The target is acylphosphatase: MKRKRLTIHGRVQGVGFRAAAKQKADYLGICGWVKNQPDGTVLMEAEGEETVLNTFVDEISKGPTPFSSIRHIDQEDREDSKQHNKFKVIH

The starting binder is a nanobody, numbered sequentially rather than by an antibody scheme: QVQLQESGGGLVQAGGSLRLSCAASGRTFGIELMGWFRQAPGKEREFVAAIEWIPGTPNYADSVKGRFTISRDNAKNTVYLQMNSLKPEDTAVYYCAALGRYTPRRTKTYWGQGTQVTVSS

This is the structural model for those sequences.
Amino acid sequence: MKRKRLTIHGRVQGVGFRAAAKQKADYLGICGWVKNQPDGTVLMEAEGEETVLNTFVDEISKGPTPFSSIRHIDQEDREDSKQHNKFKVIH
Amino acid sequence: QVQLQESGGGLVQAGGSLRLSCAASGRTFGIELMGWFRQAPGKEREFVAAIEWIPGTPNYADSVKGRFTISRDNAKNTVYLQMNSLKPEDTAVYYCAALGRYTPRRTKTYWGQGTQVTVSS
């Protein structure tokens, strides 16, 4: 079980990012949350089995909708303890 | 289902203007975002502009900022792309696209058939 904090830069707000990220997370069994930040970035915490989590992050980095574009993702590894039981969009 | 119908394409000289329209019909209540993509021959389709249905916040590709303006008319379920200061590099088929919720938890991207824009020097 791994947990990551992601700060996602690019054309990522107002482009369906959070809903699409949740859809992908639910499909892969990834737990955590996603929210828009006042500075225009998207903040996300994602946890799951390491291989699945890496797949999820890779898919997010490609842009989860055609309208989105990822310029850069800052990643931070967090402690391995399970913290979440679903993936939530925070508004 | 959502259907998208583009119009307004055509031939224009460099420096000229065109206005594209895209009318949405069908189950339009679930549309959250509409926009435009373009594809030049031999190139991948690229993002041009999008606008959230509510509150109407626009986004633009860097290559068109300051020249193109996206707007919407909610009453007509239509988005517009005003293209000014056109360049030959803007020559492409322009596709309307919409992101719509088709279940409470699921979204889908819908595409129009495209309209040709040709900018001559």
């Amino acid at each position: 079980m791994k947990r990551k904090r992601l700060t996602i830069h690019g054309r990522v707000q107002g482009v369906g990012f959070r809903a699409a990220a949740k859809q992908k997370a639910d499909y892969l069994g990834i737990c955590g949350w996603v929210k828009n930040q006042p500075d225009g970035t998207v903040l996300m915490e994602a946890e799951g089995e390491e291989t699945v989590l890496n797949t999820f992050v890779d898919e997010i980095s490609k842009g989860p909708t055609p309208f989105s574009s990822i310029r850069h993702i800052d990643q931070e590894d967090r402690e391995d303890s399970k913290q979440h039981n679903k993936f939530k969009v925070i508004h | 289902q959502v259907q998208l119908q583009e119009s307004g394409g055509g031939l224009v000289q460099a420096g000229g203007s065109l206005r594209l329209s895209c009318a949405a019909s069908g189950r339009t209540f679930g549309i959250e975002l509409m926009g435009w993509f373009r594809q030049a021959p031999g190139k991948e389709r690229e993002f041009v502009a999008a606008i959230e249905w509510i509150p109407g916040t626009p986004n633009y590709a860097d290559s068109v900022k300051g020249r193109f303006t996206i707007s919407r008319d909610n009453a007509k379920n239509t988005v517009y792309l005003q293209m000014n200061s056109l360049k030959p590099e803007d020559t492409a088929v322009y596709y309307c696209a919409a992101l719509g919720r088709y279940t409470p938890r699921r979204t889908k991207t819908y595409w129009g058939q495209g309209t040709q824009v040709t900018v001559s020097s």

Every structure and every effect on binding described here comes from computation, and none has been measured in an experiment.

The first variant makes two edits in the binder's CDR3, L99V and R105T. Leu99 rests against the target's Gly16, Thr65 and Phe67, while Arg105 lies near another positive charge, the target's Lys22. Together the edits are predicted to destabilize the complex severely, and no reliable binding arrangement emerges. Any relief of charge repulsion is apparently outweighed, though either edit could be responsible. The starting design remains the running best.

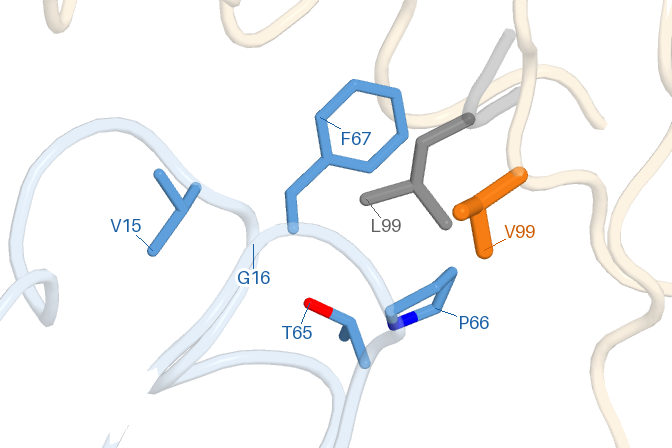
L99V is shown near target Gly16, Thr65 and Phe67, with the old side chain gray, the new one orange and target residues blue. Dashes in these pictures mark polar contacts in a single prediction; some don't hold up in repeat predictions, and the text doesn't count them.

Next come G35L in CDR1 and E52I in CDR2. The binder's Gly35 only grazes target Phe67, and its Glu52 lies against target Gly14. This pair is predicted to destabilize the complex. The nanobody docks differently, with Ile52 against the target's Lys22 and Gln23 and Leu35 finding no lasting partner. The original arrangement may not accommodate the added bulk at 35 or the loss of the acid at 52.

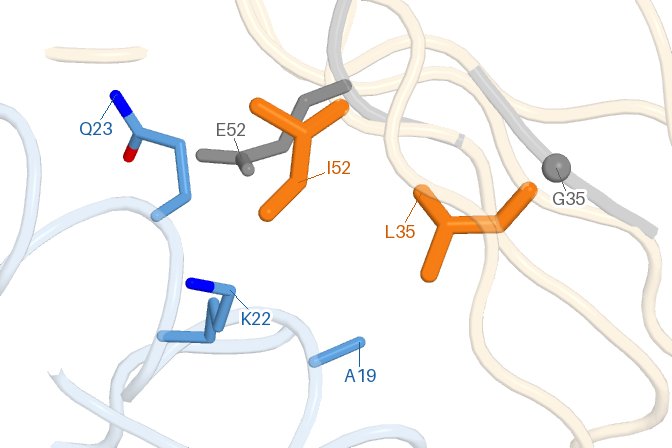
E52I and G35L appear with target Ala19, Lys22 and Gln23, the old binder overlaid on the new pose.

Back in CDR3, T107E is paired with T109V. Thr107 makes a backbone hydrogen bond with target Gln23, and Thr109 touches target Pro66. The prediction is a strongly destabilized complex. Without a dependable structure, the contacts cannot say whether the new charge or the lost hydroxyl groups are to blame.

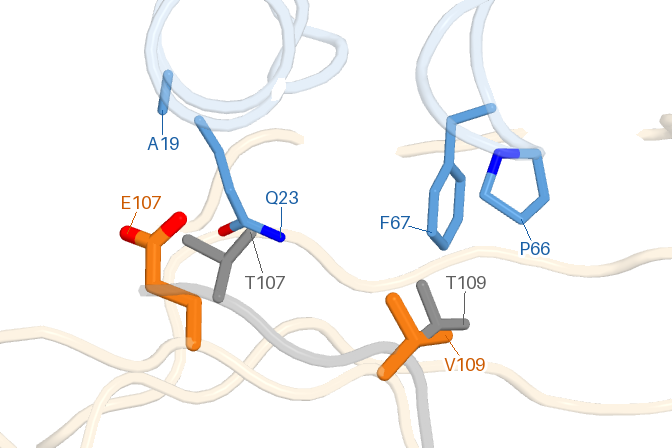
T107E and T109V are overlaid on the earlier pose, beside target Ala19, Gln23, Pro66 and Phe67.

Another variant combines E32F in CDR1 with L99T. Glu32 has no consistent contact with the target, whereas Leu99 meets the target's Gly16, Thr65 and Phe67. These edits are predicted to stabilize the complex, and the variant becomes the running best. Phe32 now covers target Gly16, Ala19 and Ala20, while Thr99 only brushes the surface. The binder shifts, so that its Leu33 reaches target Gly16 and Thr65 and its Glu52 hydrogen bonds to the backbone of target Val15. It gives up the Thr107 hydrogen bond and the contact of Trp111 with target Pro66. An aromatic ring plausibly suits the shallow patch of glycine and alanines, but the smaller residue at 99 may also help the binder settle.

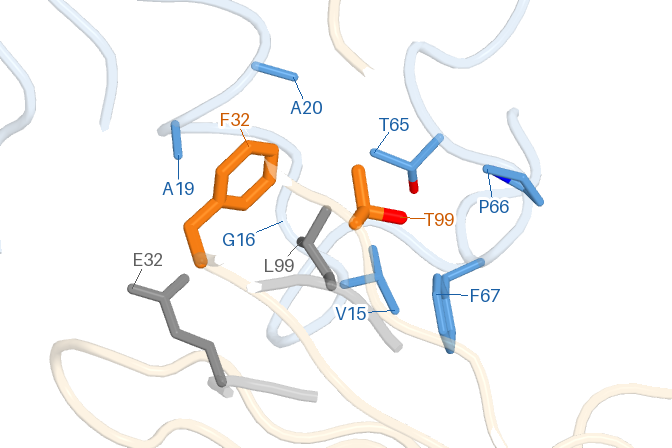
E32F and L99T are shown with target residues including Gly16, Ala19, Ala20, Thr65 and Phe67.

On this new background, A50L enlarges a CDR2 residue that touches target Phe67. The edit is predicted to destabilize the complex. Leu50 still meets the ring, but the binder's framework Phe47 loses target Arg11 and Phe67, and its Leu33 loses target Thr65. Leucine seems to crowd a pocket that alanine already fits.

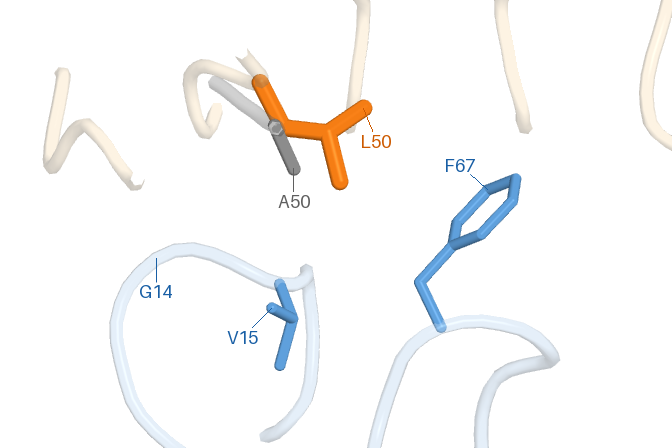
A50L is shown beside target Gly14, Val15 and Phe67.

E52R and N59D change the charges in CDR2. In the running best, Glu52 hydrogen bonds to the backbone of target Val15 and Gly16 and forms a salt bridge with target Arg18. Asn59 contacts the target's Arg11, Gly14 and Val15 and bonds to the backbone of its Gln13. A large destabilization is predicted, with no convincing docked structure. A likely reason is that arginine cannot accept hydrogen bonds from backbone amides as glutamate does and would repel Arg18, although N59D may contribute too.

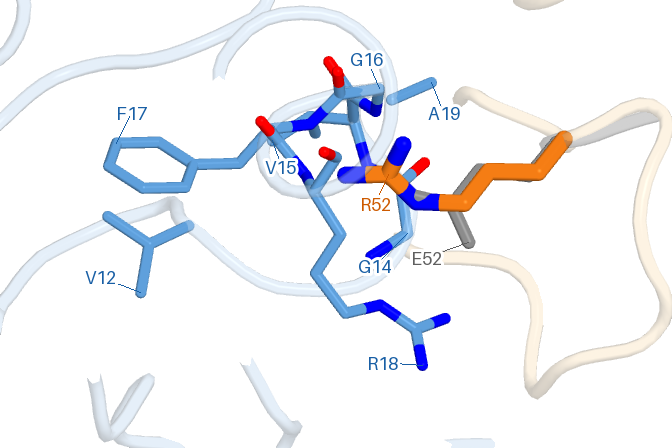
E52R is overlaid on the earlier pose, near target Gly14, Val15, Gly16 and Arg18.

F32K and T99V revisit the binder's Phe32, which lies over target Gly16, Ala19 and Ala20, and its Thr99, which skims target Thr65, Pro66 and Phe67. The combination is predicted to destabilize the complex greatly. The binder can no longer be placed with confidence. Lysine looks ill suited to a nonpolar patch, but both variants with Val99 fare badly, so valine is also a suspect.

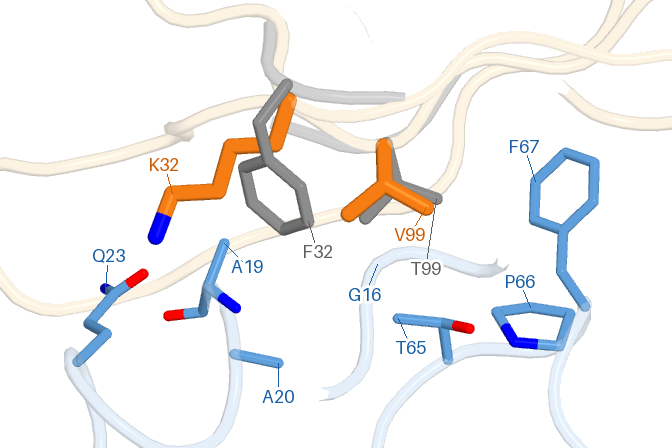
F32K and T99V are overlaid on the earlier pose, with target Gly16, Ala19, Ala20, Thr65 and Phe67.

F32L then changes the same ring, while A50T alters the binder's alanine next to target Phe67. Here the complex is predicted to be sharply destabilized. Leu32 scarcely reaches target Ala19, whereas Thr50 keeps the Phe67 contact and adds a hydrogen bond to the backbone of target Gly14. That bond apparently cannot make up for thinner coverage at 32, extra bulk at 50, or both.

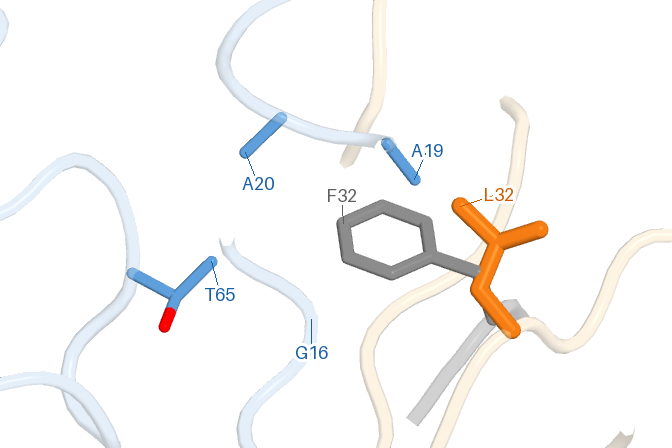
F32L is shown with target Gly16, Ala19, Ala20 and Thr65.

On its own, F32M swaps the ring over target Gly16, Ala19 and Ala20 for a flexible chain. Predicted stability is essentially unchanged, and the running best keeps Phe32. Met32 still covers both alanines, and the binder's Thr99 takes over from Leu33 against target Thr65. This suggests that nonpolar reach matters more here than aromaticity.

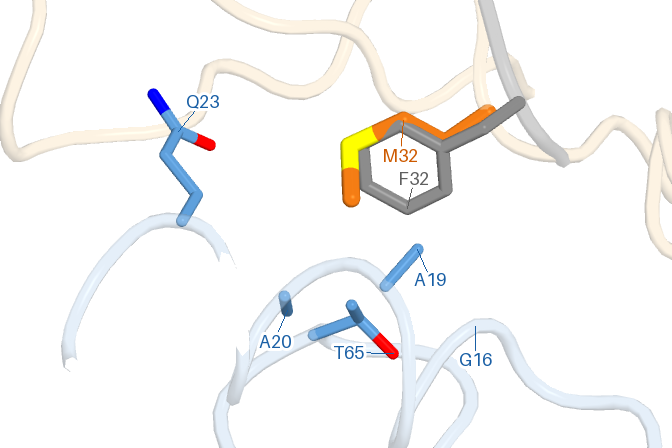
F32M is shown with target Gly16, Ala19, Ala20, Gln23 and Thr65.

T107L changes a CDR3 threonine that, since the binder shifted, only lightly touches target Gln23 and Pro64. The edit is predicted to stabilize the complex and joins the running best. Leu107 sits against target Ala20 and Gln23. Its longer, nonpolar side chain probably fills space along the target's helix that threonine leaves open.

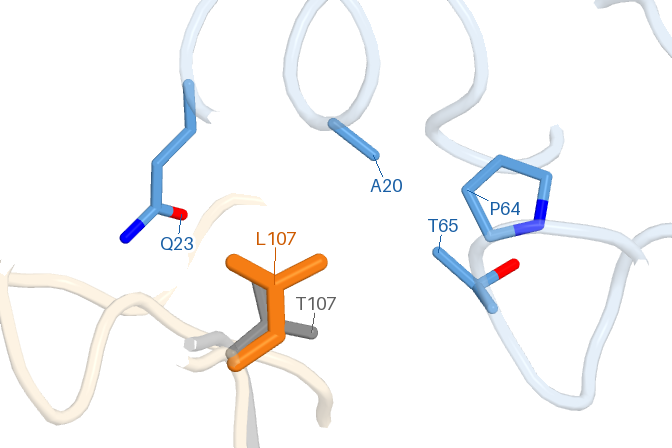
T107L is shown among target Ala20, Gln23, Pro64 and Thr65.

In CDR2, I54T replaces an isoleucine in glancing contact with target His91. The complex is predicted to be about as stable as before, and the edit is not carried forward. Thr54 has no persistent target contact, so this position probably contributes little.

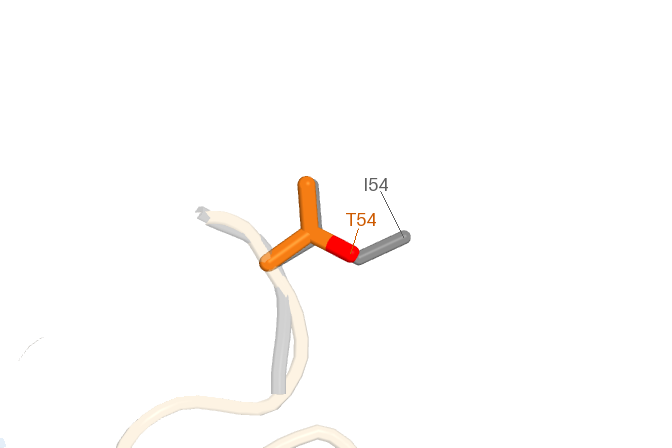
I54T is shown with no target residue close enough to draw.

R101S and R105H remove two CDR3 arginines. Arg101 leans on target Gln23, and Arg105 both contacts and hydrogen bonds to target Tyr27. The pair is predicted neither to stabilize nor to destabilize the complex appreciably, so the running best stands. Ser101 hardly reaches Gln23, and His105 stays against Tyr27 without the hydrogen bond. Elsewhere the binder's Phe37 gains target Pro66 as its Leu33 loses target Thr65. Neither arginine side chain appears essential in this background.

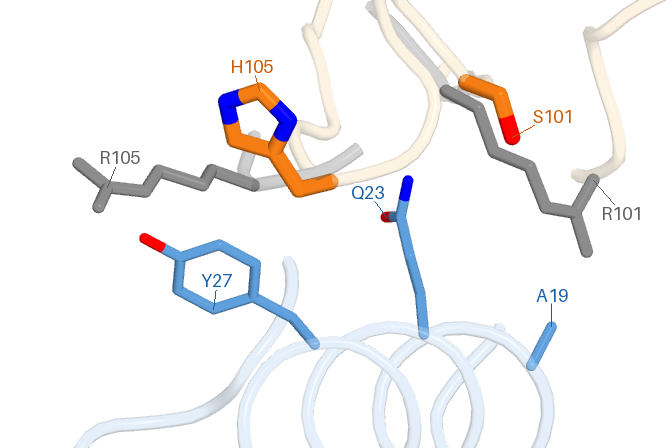
R101S and R105H are shown with target Ala19, Gln23 and Tyr27.

L33H and L107Y put rings in place of two binder leucines. Leu33, in CDR1, nestles among target Val15, Gly16, Thr65 and Phe67, and Leu107 meets target Ala20 and Gln23. The edits are predicted to destabilize the complex substantially. Yet both new residues keep those contacts and add hydrogen bonds to the target backbone, His33 at Val15 and Tyr107 at Pro64. The cost may lie with their neighbors: the binder's Glu52 loses its own bond to Val15, and both it and Phe32 lose target Gly16, despite gains elsewhere. A new hydrogen bond can simply displace an existing one.

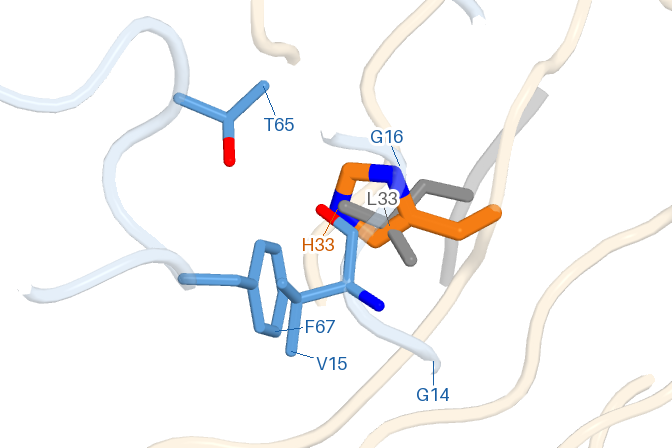
L33H is shown among target Gly14, Val15, Gly16, Thr65 and Phe67.

L33F and G35I enlarge that same CDR1 leucine and the nearby glycine at the edge of target Phe67. The predicted result is a heavily destabilized complex. Phe33 retains leucine's partners, and the binder's Ile35 and Thr109 now reach Phe67, but its Phe47 and Ala50 lose that ring and its Phe32 loses target Gly16. The added bulk probably pushes Phe67 out of its seat.

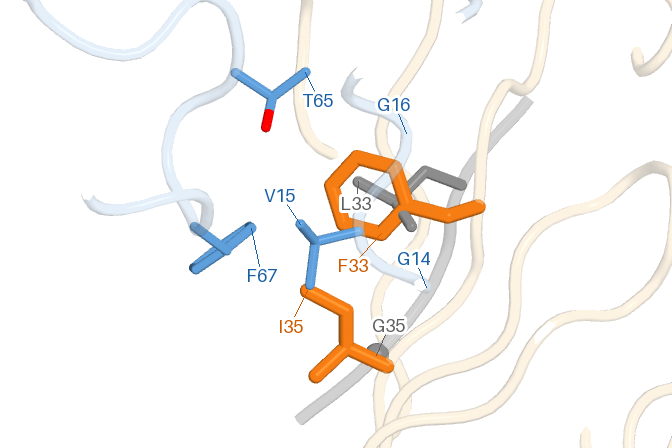
L33F and G35I are shown with target Gly14, Val15, Gly16, Thr65 and Phe67.

L33V and I51V shorten two binder side chains. Leu33 contacts target Val15, Gly16, Thr65 and Phe67, while Ile51 in CDR2 just grazes target Gly14. This variant is predicted to stabilize the complex and becomes the running best. Val33 keeps all of those partners except Thr65, and Val51 remains marginal. The binder's Phe32 picks up target Ala20 and Thr65 and its Phe37 gains target Pro66, though its Thr57 and Asn59 lose target Gly14. A smaller residue at 33 may let its neighbors close in, but its effect cannot be separated from that of I51V.

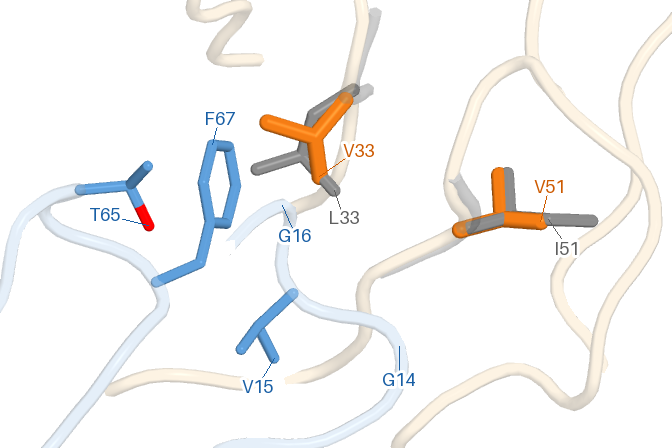
L33V and I51V are shown with target Gly14, Val15, Gly16, Thr65 and Phe67.

F32N puts a small amide in place of the binder ring that now spans target Gly16, Ala19, Ala20 and Thr65. It is predicted to destabilize the complex. Asn32 holds only Ala19, and the binder's Phe37 loses target Pro66, although the Gly14 contacts return. Asparagine is probably too short and polar to cover this patch.

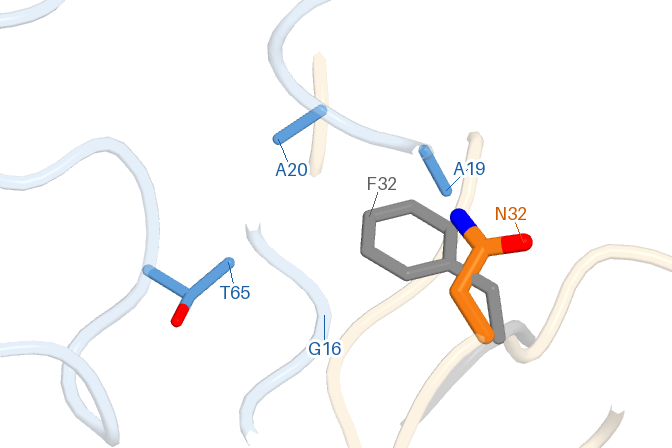
F32N is shown with target Gly16, Ala19, Ala20 and Thr65.

The best design overall carries E32F, L33V, I51V, L99T and T107L. Its interface is modelled with confidence, and its complex is predicted to be far more stable than the starting one.

Its sequence is: QVQLQESGGGLVQAGGSLRLSCAASGRTFGIFVMGWFRQAPGKEREFVAAVEWIPGTPNYADSVKGRFTISRDNAKNTVYLQMNSLKPEDTAVYYCAATGRYTPRRLKTYWGQGTQVTVSS

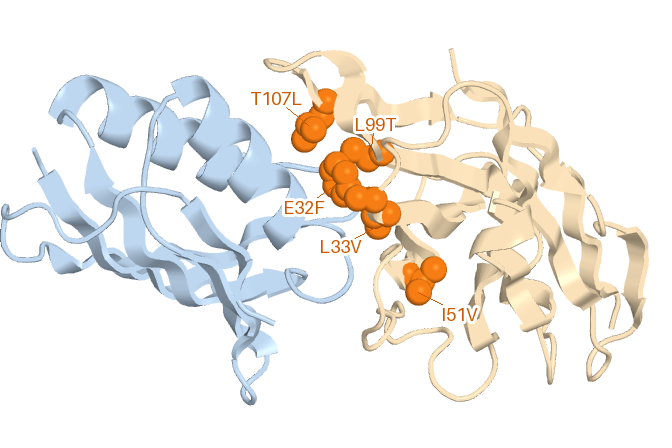
The whole final complex is shown with the target pale blue, the binder pale orange and the side chains that differ from the start as orange spheres.

For this target, the predictions favor a binder that cradles the target's Phe67 without crowding it. Binder Val33, Phe37, Phe47, Ala50 and Ala97 line that nonpolar pocket, with Thr99 and Thr109 against the neighboring target Thr65 and Pro66. The target's helix around Ala19 and Ala20 favors nonpolar side chains with enough reach: phenylalanine or methionine at binder position 32, and leucine at 107.

The favored polar contacts come from an acid at binder position 52, which meets the target's Val15 and Gly16 backbone and Arg18, and from an amide at 59, which bonds to the backbone of target Gln13. CDR3 holds target Gln23 through backbone hydrogen bonds, while binder positions 54, 101 and 105 tolerate some change. The predictions argue against extra bulk at binder positions 33, 35 and 50, and against a short or polar residue at 32. Less certainly, since these edits come only in pairs, they also disfavor replacing Glu52, placing an acid at 59 or 107, tyrosine at 107, or valine at 99 or 109.